Side-chain replacements in a nanobody designed against an MpsC domain protein

The target was the Na+-translocating membrane potential-generating system MpsC domain-containing protein from Peptoniphilus.

Target sequence: MNSIIKKEEIKAREISDELMYYFFSENIHTFSIYVTFYEDHFIISARGKTKTPPKSVDDLMFIMNSKRMSEVEDYYDGILGFGHTGSDYNILGTLIDEASVTFEDEILNFVIRRNF

Starting nanobody, numbered sequentially along the chain: QVQLVESGGGSVQAGGSLRLSCAASGQALSNLAAGWFRQAPGKEREGVAALSARLDVTYYADSVKGRFTVSLDNAKNTVYLQMNSLKPEDTALYYCAASDRKAVSFSGTKGYDYWGQGTQVTVSA

All structures and all changes in binding were computational predictions, and none was confirmed by experiment.

The first mutant carried lysine in place of Arg101, asparagine in place of Lys102 and aspartate in place of Ser105, all in CDR3, and was expected to be a weaker binder than the starting nanobody. Lys102 had lain against the target's Met64, Asn65, Ile96 and Asp97 while hydrogen bonding to the backbone of Ser66, Gly93 and Ile96. The shorter asparagine kept only the bonds made through its own main chain. This loss was a plausible cause, although the replacements were not separated, and the starting sequence remained the working design.

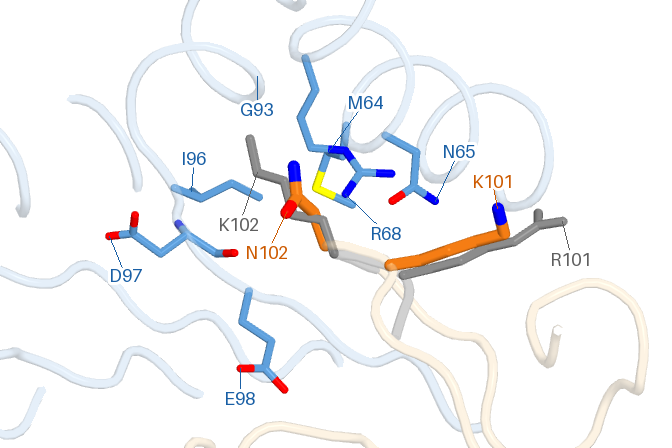
Asparagine in place of Lys102 and lysine in place of Arg101 near target Met64, Asn65 and Ile96, with old side chains gray, new ones orange and target residues blue. Here and below, any dashes link polar atoms that lie close in one sampled model; the description keeps to bonds found in a majority of the models.

With valine in place of Leu55, in CDR2, computed binding fell sharply. The leucine had rested on the target's strand residues Glu98, Ala99, Ser100, Val111 and Arg113, and also on Ile112. The mutant could not be placed reliably on the target, which suggested that a shorter side chain, branched close to the backbone, could not fill this site.

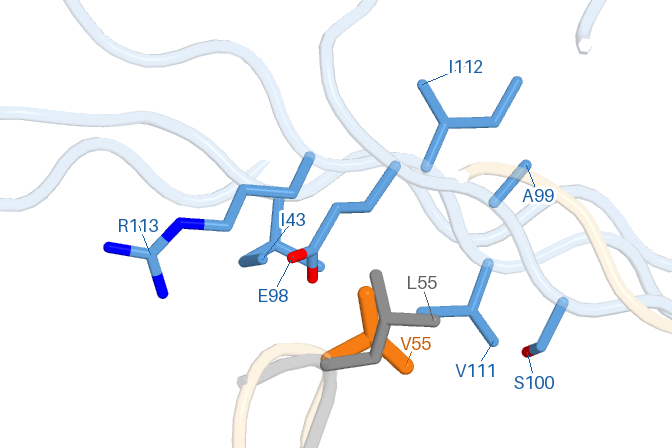
Valine in place of Leu55, beside target Glu98, Ser100, Val111 and Arg113.

Serine in place of Gly111, in CDR3, was expected to enhance affinity, and this mutant became the working design. Neither residue made lasting contact with the target, so the contacts offered no explanation. Serine may have restrained the loop, since it permits fewer backbone conformations than glycine.

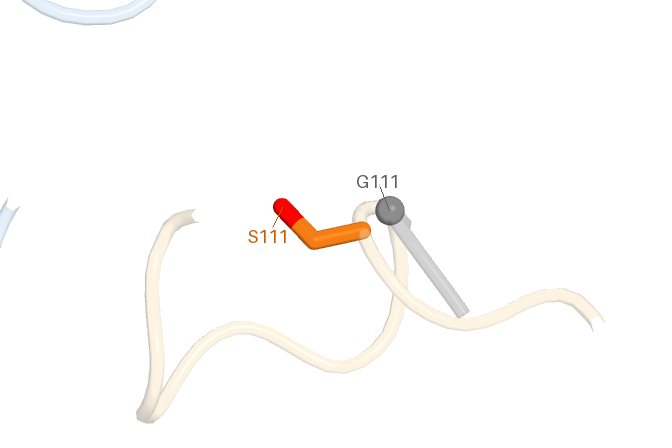
Serine in place of Gly111, with no target residue near enough to be drawn.

A mutant with phenylalanine in place of Leu55, tyrosine in place of Lys102 and aspartate in place of Ser105 was much less likely to bind, by the model. No dependable arrangement of the complex emerged. Aromatic rings had displaced two extensively engaged side chains, and either might have fitted poorly, but their effects could not be told apart from each other or from that of the aspartate.

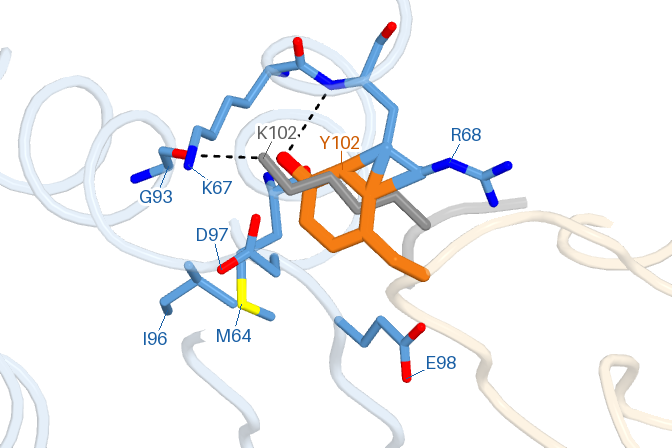
Tyrosine in place of Lys102, near target Met64, Gly93, Ile96 and Asp97.

Glycine in place of Ala103, in CDR3, was expected to reduce affinity. The main-chain hydrogen bond to the target's Asn65 survived, but the packing of the alanine methyl group against Met64 was lost. That small hydrophobic contact appeared to matter, and the added flexibility of glycine may also have been costly.

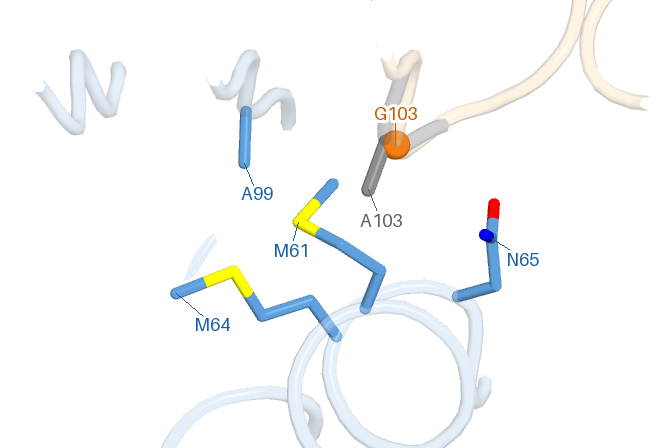
Glycine in place of Ala103, beside target Met61, Met64 and Asn65.

Lysine in place of Ser105 left computed binding essentially unchanged, and serine was kept. The serine had only grazed the target's Met61 and Val101, whereas lysine packed against Val101 and formed a salt bridge with Asp58. The cost of desolvating and ordering a long, charged side chain may have offset these gains.

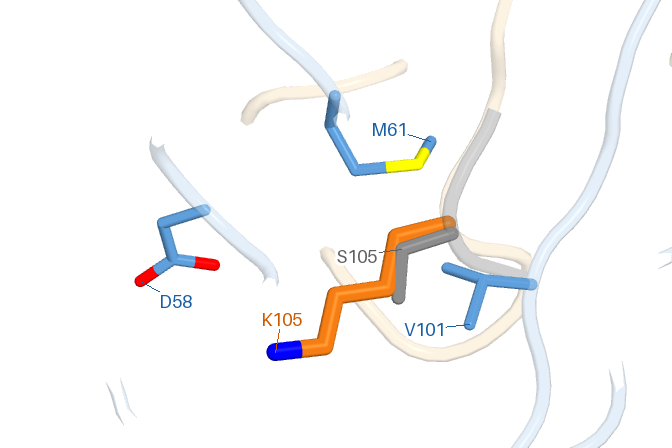
Lysine in place of Ser105, with target Asp58, Met61 and Val101.

The combination of phenylalanine in place of Leu55, threonine in place of Arg101 and alanine in place of Val104 was far inferior by the score. The model found no convincing position for the nanobody. Arg101 had only brushed the target's Asn65, and Val104 had bonded to the target through its backbone, so the loss of the well-packed Leu55 was the most obvious suspect, though it was not isolated here.

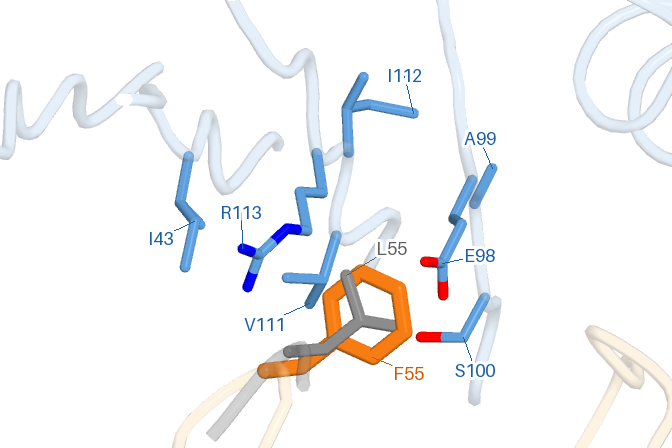
Phenylalanine in place of Leu55, among target Ile43, Glu98, Val111 and Arg113.

Leucine in place of Ser105 gave a mutant expected to be a stronger binder, and it was adopted as the working design. Where serine had made glancing contact, leucine packed against the target's Val57, Met61 and Val101. This hydrophobic patch between helix and strand probably suited a nonpolar side chain better than it had suited serine or lysine. Elsewhere, the backbone of the nanobody's Tyr60 gained a hydrogen bond to target Glu104, and its Asp62 no longer lay near that like charge, while its Arg54 lost a backbone hydrogen bond to target Arg113.

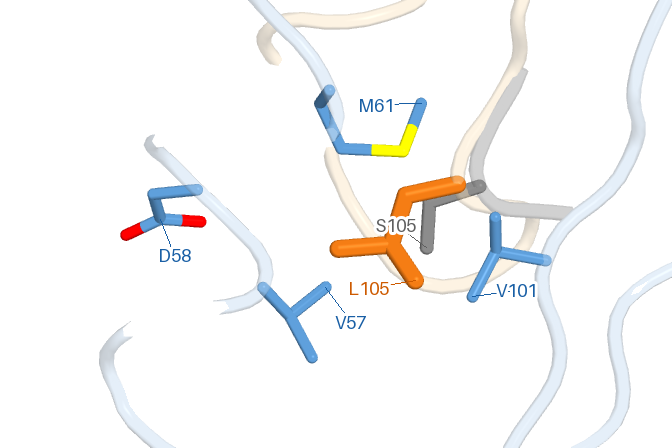
Leucine in place of Ser105, with target Val57, Met61 and Val101.

Serine in place of Asp100, leucine in place of Phe106 and asparagine in place of Asp113 together raised computed binding, and all three CDR3 replacements were carried forward. Leu106 preserved the backbone pairing with the target's Val101 and the packing on Thr102. It gave up the contact with target Ser100, which the nanobody's Val57 now touched. Positions 100 and 113 of the nanobody had no persistent contacts before or after, although removing their negative charges might have helped near an acidic target surface. No single replacement could be credited.

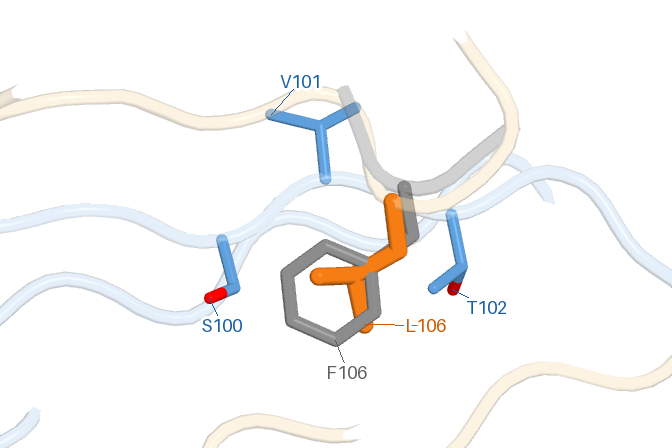
Leucine in place of Phe106, along target Ser100, Val101 and Thr102.

Serine in place of Gly108 was expected to make little difference to affinity, and it was not retained. This CDR3 position stayed clear of the target with either residue. A salt bridge appeared between the nanobody's Lys110 and the target's Asp58, but as with lysine at position 105, pairing with this aspartate brought no net predicted benefit.

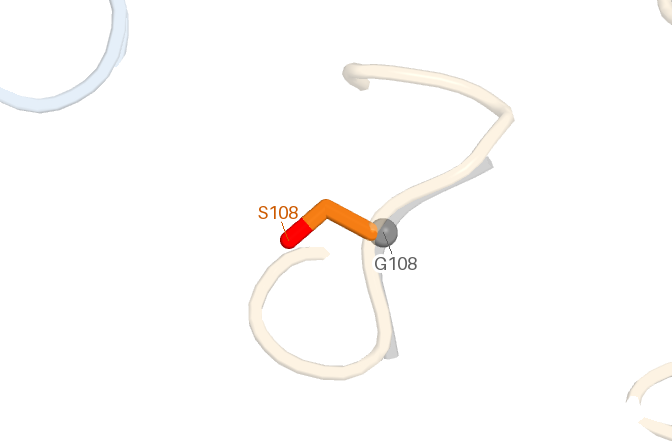
Serine in place of Gly108, with no target residue close enough to be shown.

With tyrosine in place of Leu55, isoleucine in place of Thr58 and tryptophan in place of Leu105, the nanobody was expected to be a much weaker binder. Tyr55 reached the target's Ile43 and hydrogen bonded to Glu98, but lost the packing on Ala99 and Ser100. Ile58 lacked the threonine's faint contacts with target Thr102 and Glu104. Trp105 held on to target Met61 and Val101 and extended to Pro53, Val57, Phe103 and Leu108. The larger rings thus touched more of the target, perhaps at the expense of a close fit along its strand, but the responsible replacement was not identified.

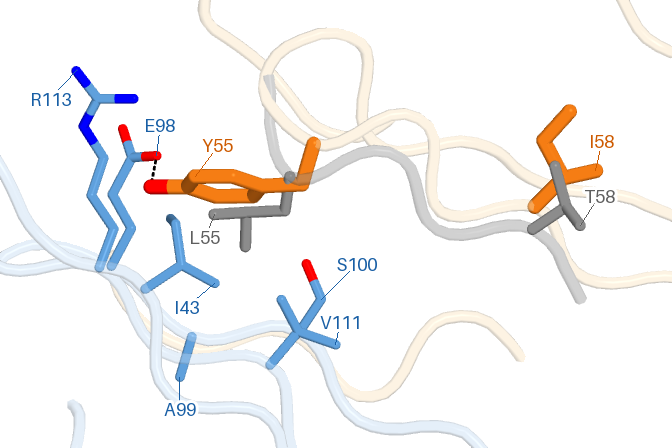
Tyrosine in place of Leu55 and isoleucine in place of Thr58, with target Ile43, Glu98, Val111 and Arg113.

Proline in place of Thr109 was about level with the working design by the score, so threonine stayed. Neither residue engaged the target steadily, and this part of CDR3 apparently tolerated the backbone constraint without profiting from it.

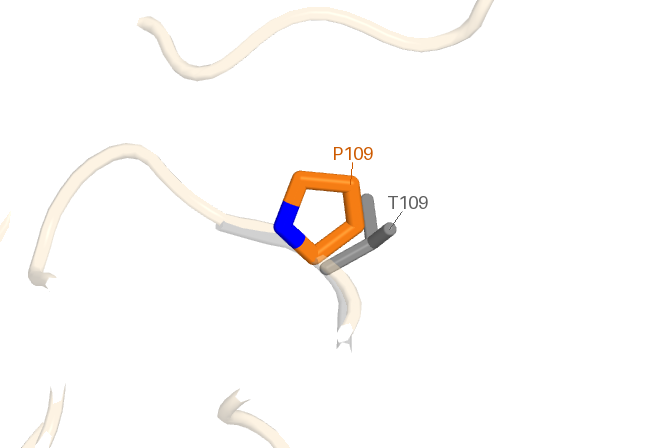
Proline in place of Thr109, with no target residue within drawing range.

Alanine in place of Lys102 was expected to reduce affinity severely, and the mutant had no well-defined binding mode. This single replacement isolated the importance of the lysine side chain. A methyl group could neither reproduce its packing between the target's Met64 and Ile96 nor donate hydrogen bonds to the backbone of Ser66, Gly93 and Ile96. The lysine therefore appeared to act as an anchor, with a length that delivered its ammonium group to a cluster of carbonyl oxygens.

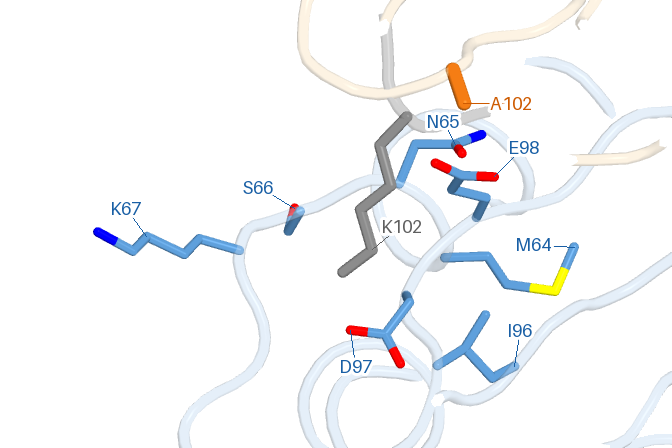
Alanine in place of Lys102, near target Met64, Ser66, Ile96 and Asp97.

Asparagine in place of Ala103 made the nanobody far less likely to bind, by the model. The alanine had sat against the target's Met64, but the position of the mutant was too uncertain for new contacts to be read. Taken with the glycine result, this suggested a tight site that favored a methyl group and could not accept a larger, polar amide.

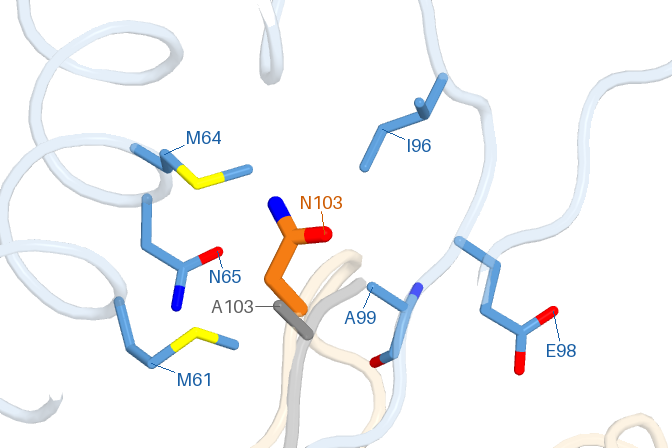
Asparagine in place of Ala103, near target Met61, Met64, Asn65 and Ala99.

Computed binding went down with threonine in place of Val104. The backbone hydrogen bonds to the target's Ala99 and Val101 persisted, and the nanobody's Leu106 even gained contact with target Ser100, so the contacts did not account for the decline. Because threonine resembles valine in shape, the penalty may have come from putting a hydroxyl group in nonpolar surroundings.

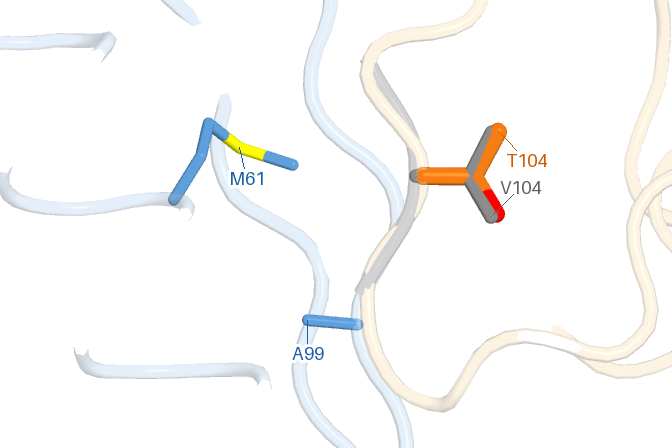
Threonine in place of Val104, beside target Met61 and Ala99.

A mutant bearing phenylalanine in place of Val57, aspartate in place of Tyr59 and valine in place of Leu105 was markedly inferior by the score. In CDR2, Phe57 kept contact with the target's Val111 but exchanged Ser100 for Thr102, and Asp59 set a negative charge beside Glu104, on which the tyrosine had packed. Val105 still touched target Met61 but no longer reached Val101. The nanobody's Asp62 also approached Glu104, and its Lys65 lost a salt bridge with target Asp105. Repulsion and poorer packing may together have outweighed the hydrogen bonds gained from the nanobody's Ser52 and Arg54 to target Glu98 and Arg113, respectively.

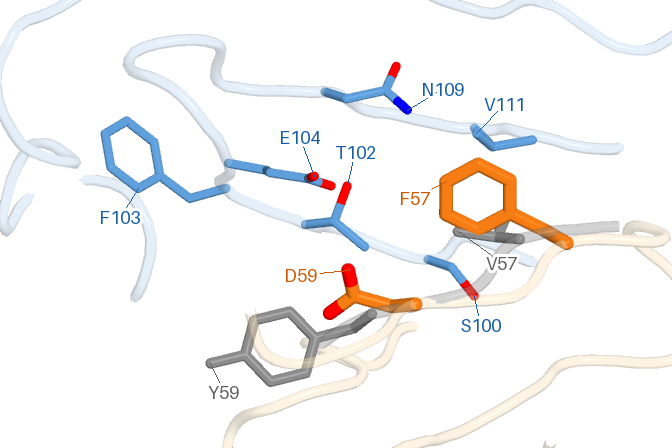
Phenylalanine in place of Val57 and aspartate in place of Tyr59, with target Thr102, Glu104 and Val111.

Histidine in place of Lys102, serine in place of Leu105 and histidine in place of Leu106 were together expected to reduce affinity greatly. His102 kept its main-chain bonds and bonded to the backbone of the target's Asp97, but lost the lysine's packing and its bonds to Ser66, Gly93 and Ile96. Ser105 again only skimmed target Met61 and Val101. His106 added packing and a hydrogen bond at target Ser100, and the nanobody's Ala103 reached Met61, without evident compensation. The result agreed with the single replacements at positions 102 and 105, but left the effect of His106 unresolved.

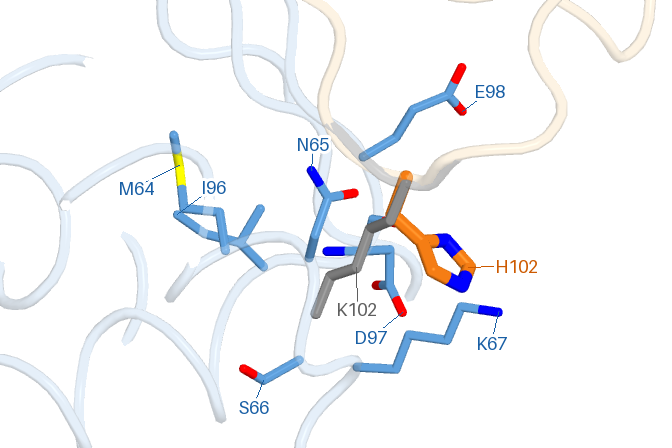
Histidine in place of Lys102, near target Met64, Ser66, Ile96 and Asp97.

The best design overall carried serine in place of Asp100, leucine in place of Ser105, leucine in place of Phe106, serine in place of Gly111 and asparagine in place of Asp113. Its interface was modelled with confidence, and it was expected to be a much stronger binder than the starting nanobody.

Final sequence: QVQLVESGGGSVQAGGSLRLSCAASGQALSNLAAGWFRQAPGKEREGVAALSARLDVTYYADSVKGRFTVSLDNAKNTVYLQMNSLKPEDTALYYCAASSRKAVLLSGTKSYNYWGQGTQVTVSA

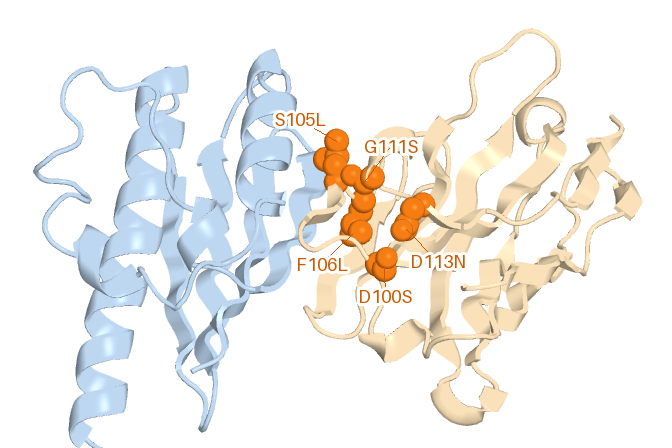
The whole final complex, with the target pale blue, the nanobody pale orange and the side chains that differ from the start as orange spheres.

The predictions favored a binder whose CDR3 paired with the target's strand at Ala99 and Val101, through the backbone of residues 102, 104 and 106. Along this segment they favored lysine at 102 to reach the target's backbone carbonyls, alanine at 103 against Met64, nonpolar valine at 104, and leucine at 105 on the Met61 and Val101 patch. Leucine at 106 and neutral residues at 100 and 113 were supported only as a group, and serine at 111 was preferred without any steady contact. In CDR2, every departure from leucine at 55, whether smaller or aromatic, belonged to a much poorer mutant. Around this core, the nanobody's Arg54 and Lys65 complemented the target's Glu98, Glu104 and Asp105. The predictions argued against replacing Lys102 or Leu55, resizing Ala103 or making position 104 polar and, less directly, against placing an acidic side chain near the target's Glu104.